Fitting a Minibinder to a MarR Regulator

How can a small protein cover an oily surface that is bordered by charges? That is the problem at this site on a MarR family transcriptional regulator from Eubacteriales. Its helices present leucine, isoleucine and aromatic side chains alongside arginines and glutamates, so a binder must bury nonpolar surface without stranding polar groups. All structures and binding outcomes here are computed, with none measured.

Target sequence: MNSRTELLFGIRRIVKFYELLLKPVCLQYGLSHMEAEILAFLHNNPGRDTASDIVELRMFKKGNVSQAADSLIERGFLTRERDLGDRRKSHLHLTEASQEILREIERARLSFQAQLFSGFSEDEYQLFQSLNSRIFENALTGLENKGGHTKHKSRIQSSNSKE

Starting binder, 90 residues in three helices: MDFFDFFNENGEEYMEGAIRVLRSLFDAIMEYIKEIEDAKGDPEEQERLNEQLDFALILFVNAFIVLFVYGSPRFREEAKRLYYEILKAF

Modelled complex:
Amino acid sequence: MNSRTELLFGIRRIVKFYELLLKPVCLQYGLSHMEAEILAFLHNNPGRDTASDIVELRMFKKGNVSQAADSLIERGFLTRERDLGDRRKSHLHLTEASQEILREIERARLSFQAQLFSGFSEDEYQLFQSLNSRIFENALTGLENKGGHTKHKSRIQSSNSKE
Amino acid sequence: MDFFDFFNENGEEYMEGAIRVLRSLFDAIMEYIKEIEDAKGDPEEQERLNEQLDFALILFVNAFIVLFVYGSPRFREEAKRLYYEILKAF
């Protein structure tokens, strides 16, 4: 049986490892972690470009998001454009200067993925994908059918791939 | 097929499913934690609840890995948020 502590600290190690791999990019460009996440968020969510949209990252205080956005604007990585319909809203746009940063962030993300699964055989990797996909599919089917209606079930759907 | 190719090809729809599963597991974990505390003085009930909590945590870790490693920043940040809420409850 895996210790509960090992499971919880395992997640923290994964998170900290990602942050460690992102750190050189942050240092190279003088970015805080928050600033790097704002750039990545805007890149991956083109329809979500206001400060309120970014605050959906609940790990950050709204004031800190605003300060980081202002810093990125001052440094030429973002521009701000006032909303045509609501003068209280501003839209943030990535500049060309941020594109190299975004490429380095993506490189770090791919390195993180490759290193996290280092040493997995192809069969182990395929099994991991299959088991997770099956679990997620079964849970989604249950949610869609009853919206949380509880029904007795054994651990049955551990229809583990024995194949 | 390459592991990374699978997630790239199934990206947003698959991640939307995975985040729903993670949220459901989060809710179950938080309820088990409360029920274990409420069952002080009943060792057999606490043991049963702890077994369910451990199973839910294993499933949470698996869903977390999928979302945190392969999800876009919004999935990664939501998975991280739920994890820290669980950690605070312990």

Each step alters the working design, meaning the best binder so far, and is judged against it. Substitutions are always in the binder.

What does R76->G + E77->R do in helix 3?

Result: The pair is predicted to weaken binding, and the variant cannot be placed reliably. Binder R76 rests against target Y18, while E77 touches target L57 near the like charge of target E37. Reversing that charge could relieve repulsion, but glycine removes the side chain facing Y18 and tends to loosen helices. Either substitution could be responsible, and neither is kept.

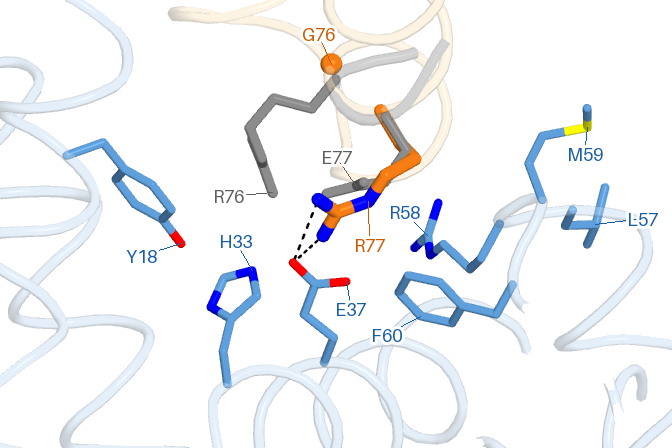
R76->G + E77->R near target Y18, E37 and L57, with old side chains gray, new ones orange and target residues blue. The close-ups each come from a single predicted structure, whose polar contacts are dashed; only those that persist from model to model count as bonds in the text.

How does F68->Y + V69->A + R81->Y fare in helices 2 and 3?

Result: This step is predicted to stabilize the complex and becomes the working design. Binder Y68 keeps the phenylalanine's contacts with target I14, V15, Y18 and F112. A69 gives up packing against target F112, Q113 and L116 but retains a backbone hydrogen bond to Q113. Y81 makes no lasting contact, yet it removes a positive charge beside target R58, which may help. Binder Y83 also gains a hydrogen bond to the target R12 backbone. No single substitution can be credited.

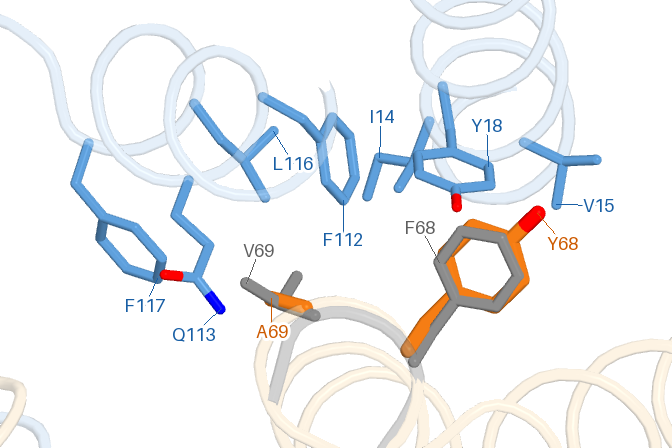
F68->Y + V69->A with target I14, V15, Y18, F112 and Q113.

What follows from V21->W + Y68->M in helices 1 and 2?

Result: Predicted binding weakens sharply, with no dependable arrangement of the chains, so both are discarded. Binder V21 sits against target F136, A139 and L140, where tryptophan may be too bulky. Methionine at 68 also removes the ring nestled among target I14, V15, Y18 and F112.

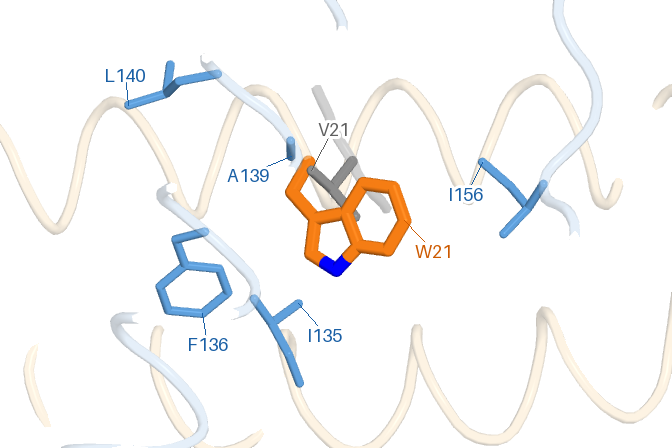
V21->W beside target F136, A139 and L140.

What happens with L53->K in helix 2?

Result: This lone substitution is predicted to destabilize the complex greatly and is dropped. Binder L53 lies along target R4. Leucine can cover the hydrocarbon stem of an arginine, whereas lysine brings a competing positive charge. Repulsion is a plausible cause, though the variant yields no trustworthy structure to confirm it.

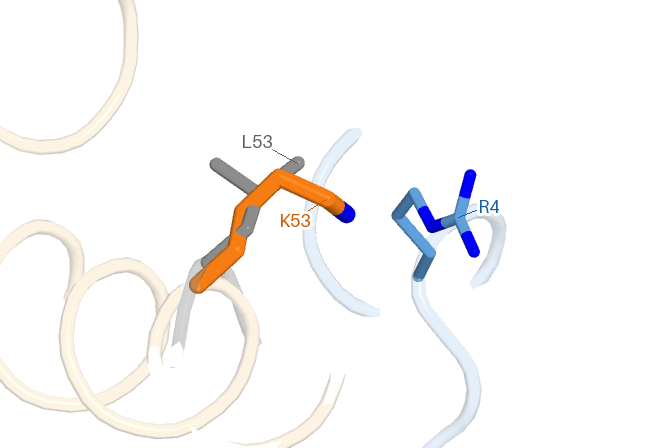
L53->K next to target R4.

How does helix 2 respond to D54->Y + I58->W?

Result: Binding is predicted to weaken, so the working design stands. Binder Y54 spreads over target N2, S3, R4 and L7, and W58 meets L7 more fully than isoleucine does. However, the salt bridge from D54 to target R4 disappears, as does a backbone hydrogen bond between binder N50 and R4. The added packing apparently fails to repay those polar losses.

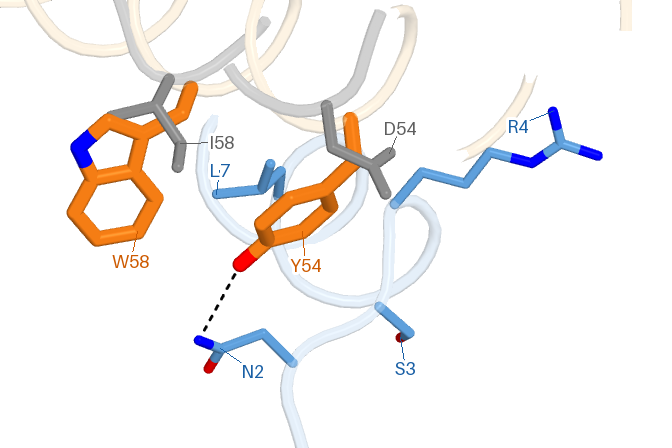
D54->Y + I58->W with target N2, S3, R4 and L7.

What comes of F64->L + P73->K + Y84->W in helices 2 and 3?

Result: A large destabilization is predicted, the binder's position becomes uncertain, and all three are set aside. Binder F64 covers target I11 and V15, P73 fits against target A40, F41 and N44, and Y84 only grazes V15. Shrinking the first contact, replacing a rigid proline with a long charged chain, or enlarging the ring at 84 could each contribute.

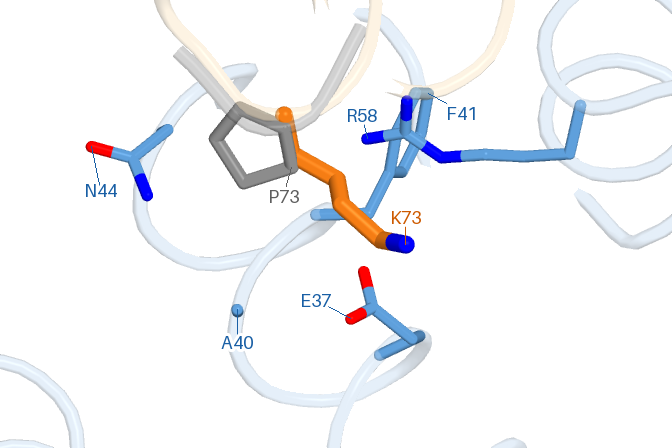
P73->K near target A40, F41 and N44, with the variant laid onto the earlier design's pose.

What is the effect of F64->M + I86->F in helices 2 and 3?

Result: The pair is predicted to weaken binding severely and is not retained. No reliable complex emerges. Methionine is nonpolar but lacks the flat, rigid face that binder F64 offers target I11 and V15. Binder I86 only brushes target L8, and a ring there might crowd its surroundings.

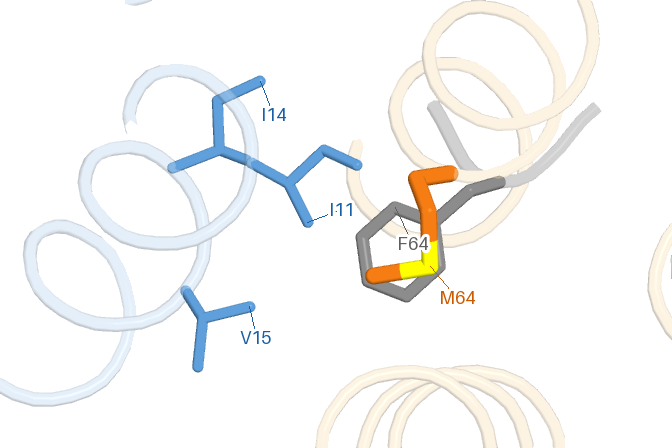
F64->M facing target I11, I14 and V15.

Where does V21->I + Y83->R in helices 1 and 3 lead?

Result: These substitutions are predicted to destabilize the complex heavily, leaving its geometry unresolved, and are rejected. Binder Y83 lies across target L8, I11 and R12, hydrogen bonding to the L8 and R12 backbones. Arginine would put a charge on that nonpolar patch, beside another arginine. Isoleucine's extra bulk near target F136 may also matter.

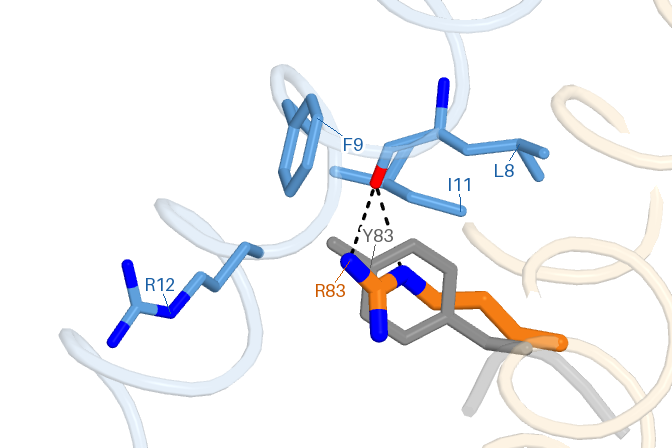
Y83->R with target L8, I11 and R12.

How does F4->M + F64->R play out in helices 1 and 2?

Result: The prediction is much weaker binding, without a credible placement, so the working design is unchanged. Binder F4 has only a glancing contact with target Q113, while arginine at 64 would press a charge against target I11 and V15. Leucine, methionine and arginine at 64 all accompany large setbacks. That suggests the ring matters, although each comes with other substitutions.

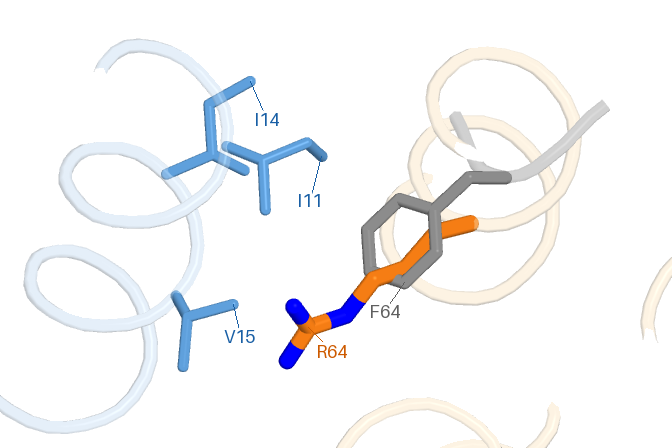
F64->R facing target I11, I14 and V15.

What does R74->Y do in helix 3?

Result: It is predicted to strengthen binding and is carried forward. Binder R74 touches target L57, whereas Y74 meets target F41, pairing aromatic rings. Elsewhere, binder E78 gains a salt bridge to target R58. The gain comes despite binder R23 approaching that same positive charge, and binder V21 and S24 losing contact with target L140 and L143, respectively. The substitution earns the credit, though its benefit may be partly indirect.

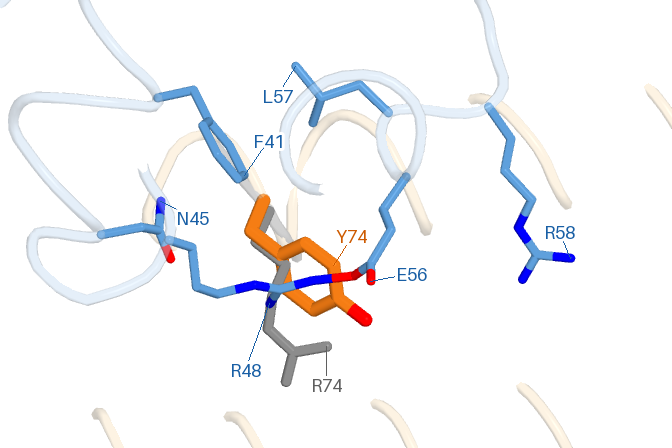
R74->Y among target F41, R48, L57 and R58.

What about V21->T + A69->Q in helices 1 and 2?

Result: The complex is predicted to become more stable, and both join the working design. Binder T21, similar in size to valine, stays against target F136. Where A69 offers only a backbone hydrogen bond, Q69 hydrogen bonds to target Q113 and Y125 and reaches F117. Binder Y70 loses its Q113 and F117 contacts, while binder F3 and Y14 gain target E122 and Q129, respectively. Glutamine's reach and polar tip plausibly help, but its effect is not isolated.

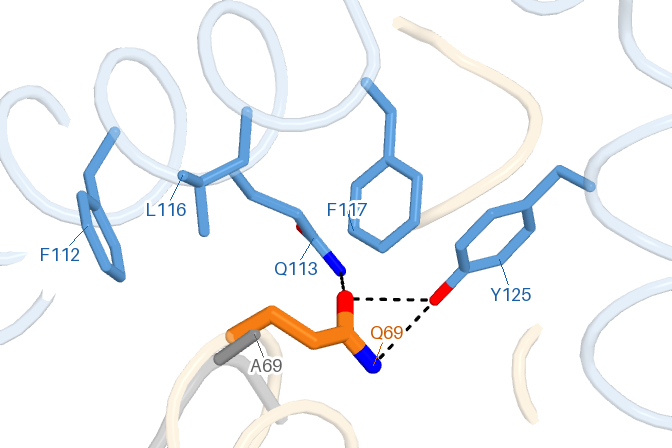
A69->Q near target Q113, F117 and Y125.

What changes with D2->N + F6->S near the binder's N terminus?

Result: Stronger binding is predicted, so the pair is adopted. Neither original side chain holds a steady target contact at this point, and afterward only S6 skims target Q126. Farther away, binder I58 meets target L7, P73 meets target E37, and S72 hydrogen bonds to target N45, while Q69 loses its bond to target Y125. The local contacts do not explain the gain.

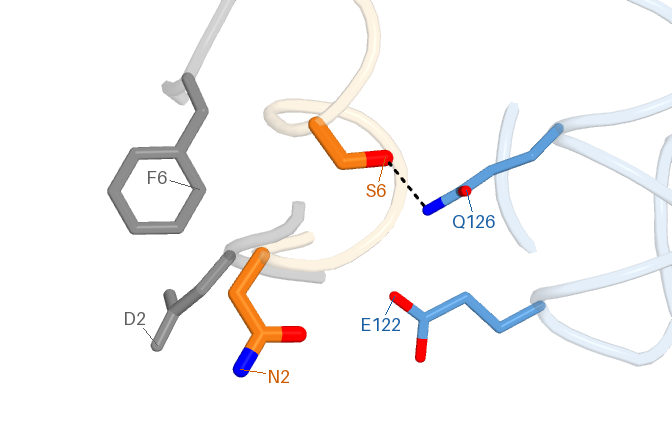
D2->N + F6->S near target E122 and Q126, with the old binder laid onto the new pose.

How does S6->F + E78->Q fare in helices 1 and 3?

Result: The step is predicted to weaken binding drastically, gives no dependable structure, and is abandoned. Glutamine removes the charge behind binder E78's salt bridge to target R58. Earlier working designs tolerate F6, which points toward the lost bridge without proving it the cause.

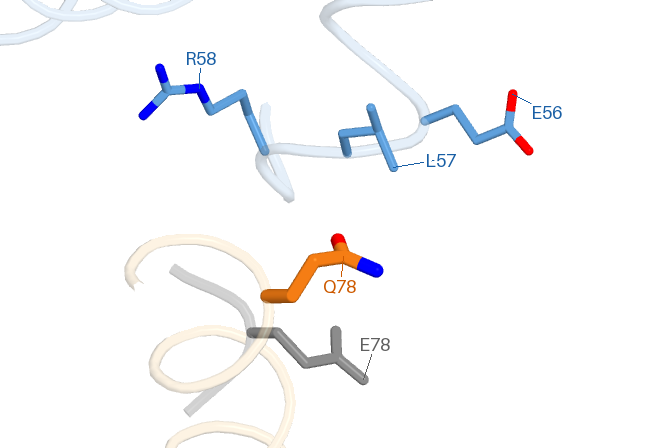
E78->Q beside target L57 and R58.

What does S72->D + Y83->F bring to helix 3 and the preceding loop?

Result: Together they are predicted to stabilize the complex, and both are kept. Binder D72 preserves serine's contact with target N44 and hydrogen bond to N45. F83 still covers target L8, I11 and R12 without tyrosine's hydrogen bond to the L8 backbone, so the hydroxyl appears dispensable. Binder Y74 gains target R48, while binder I58 and E77 lose target L7 and L57, respectively. These shifts leave the source of the gain unclear.

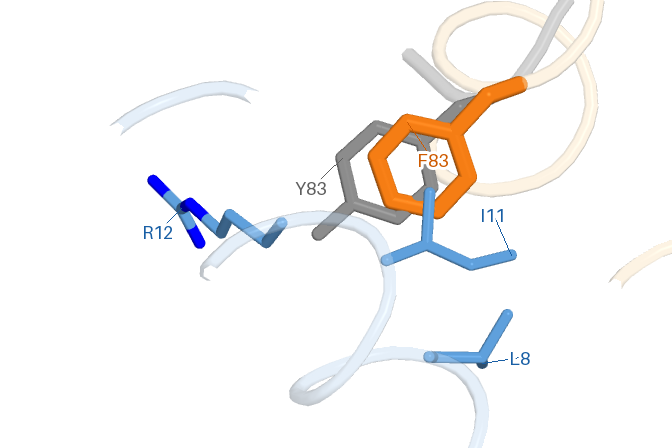
Y83->F with target L8, I11 and R12.

What happens with A18->M + L53->W + F83->I, spanning all three helices?

Result: The combination is predicted to weaken binding and is not taken up. Binder M18 and W53 keep their predecessors' partners, target F136 and R4. I83 reaches only target I11, giving up L8 and R12. Binder Y14 also loses target N132, S133 and F136, perhaps displaced by methionine one turn away. New contacts from binder L57 to target L7 and L8, and binder L59 to target I135, seem not to compensate.

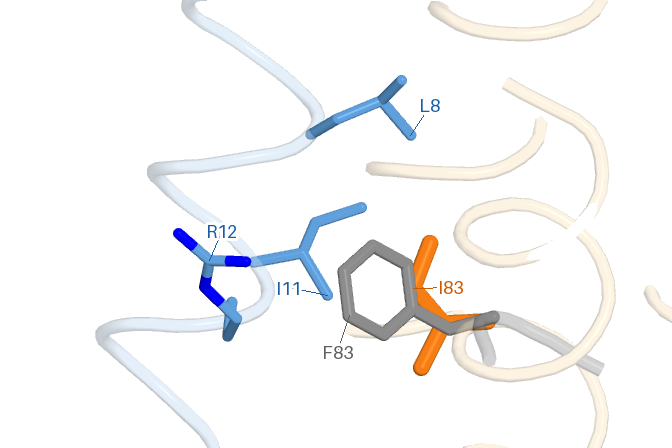
F83->I with target L8, I11 and R12.

The best design overall is the one produced by S72->D + Y83->F. It is predicted to bind far more strongly than the start, with a confidently modelled interface. Relative to the start, it carries D2->N + F6->S + V21->T + F68->Y + V69->Q + S72->D + R74->Y + R81->Y + Y83->F.

Final binder: MNFFDSFNENGEEYMEGAIRTLRSLFDAIMEYIKEIEDAKGDPEEQERLNEQLDFALILFVNAFIVLYQYGDPYFREEAKYLFYEILKAF

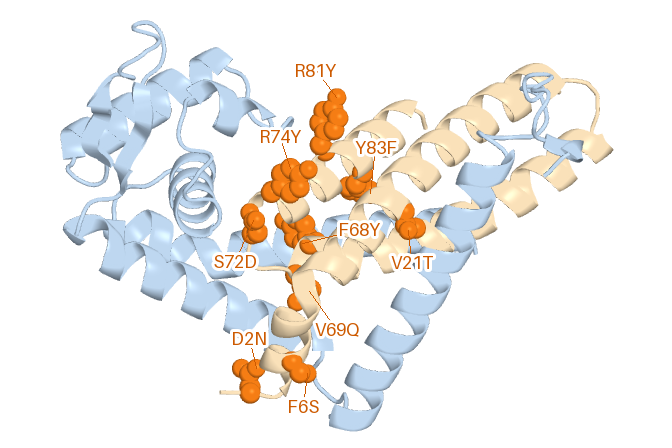
The whole final complex, with the target pale blue, the binder pale orange and side chains that differ from the start as orange spheres.

What does this target want from a binder? The predictions favor aromatic rings at binder 64, 68 and 83 over the stripe running from target L8 through I11, I14 and V15 to Y18, and tyrosine at 74 beside target F41. Around target F136, they favor binder Y14 with compact residues at 18 and 21. Glutamine at 69 suits target Q113, and proline at 73 fits against target A40 and F41. The target's arginines are best met by leucine at 53 and aspartate at 54 for R4, and glutamate at 78 for R58.

The predictions argue against lysine at 53, charges on the nonpolar stripe, removing its covering rings, and trading salt bridges for bulk or neutral side chains. Only L53->K and R74->Y are tested alone, so the other preferences remain inferences.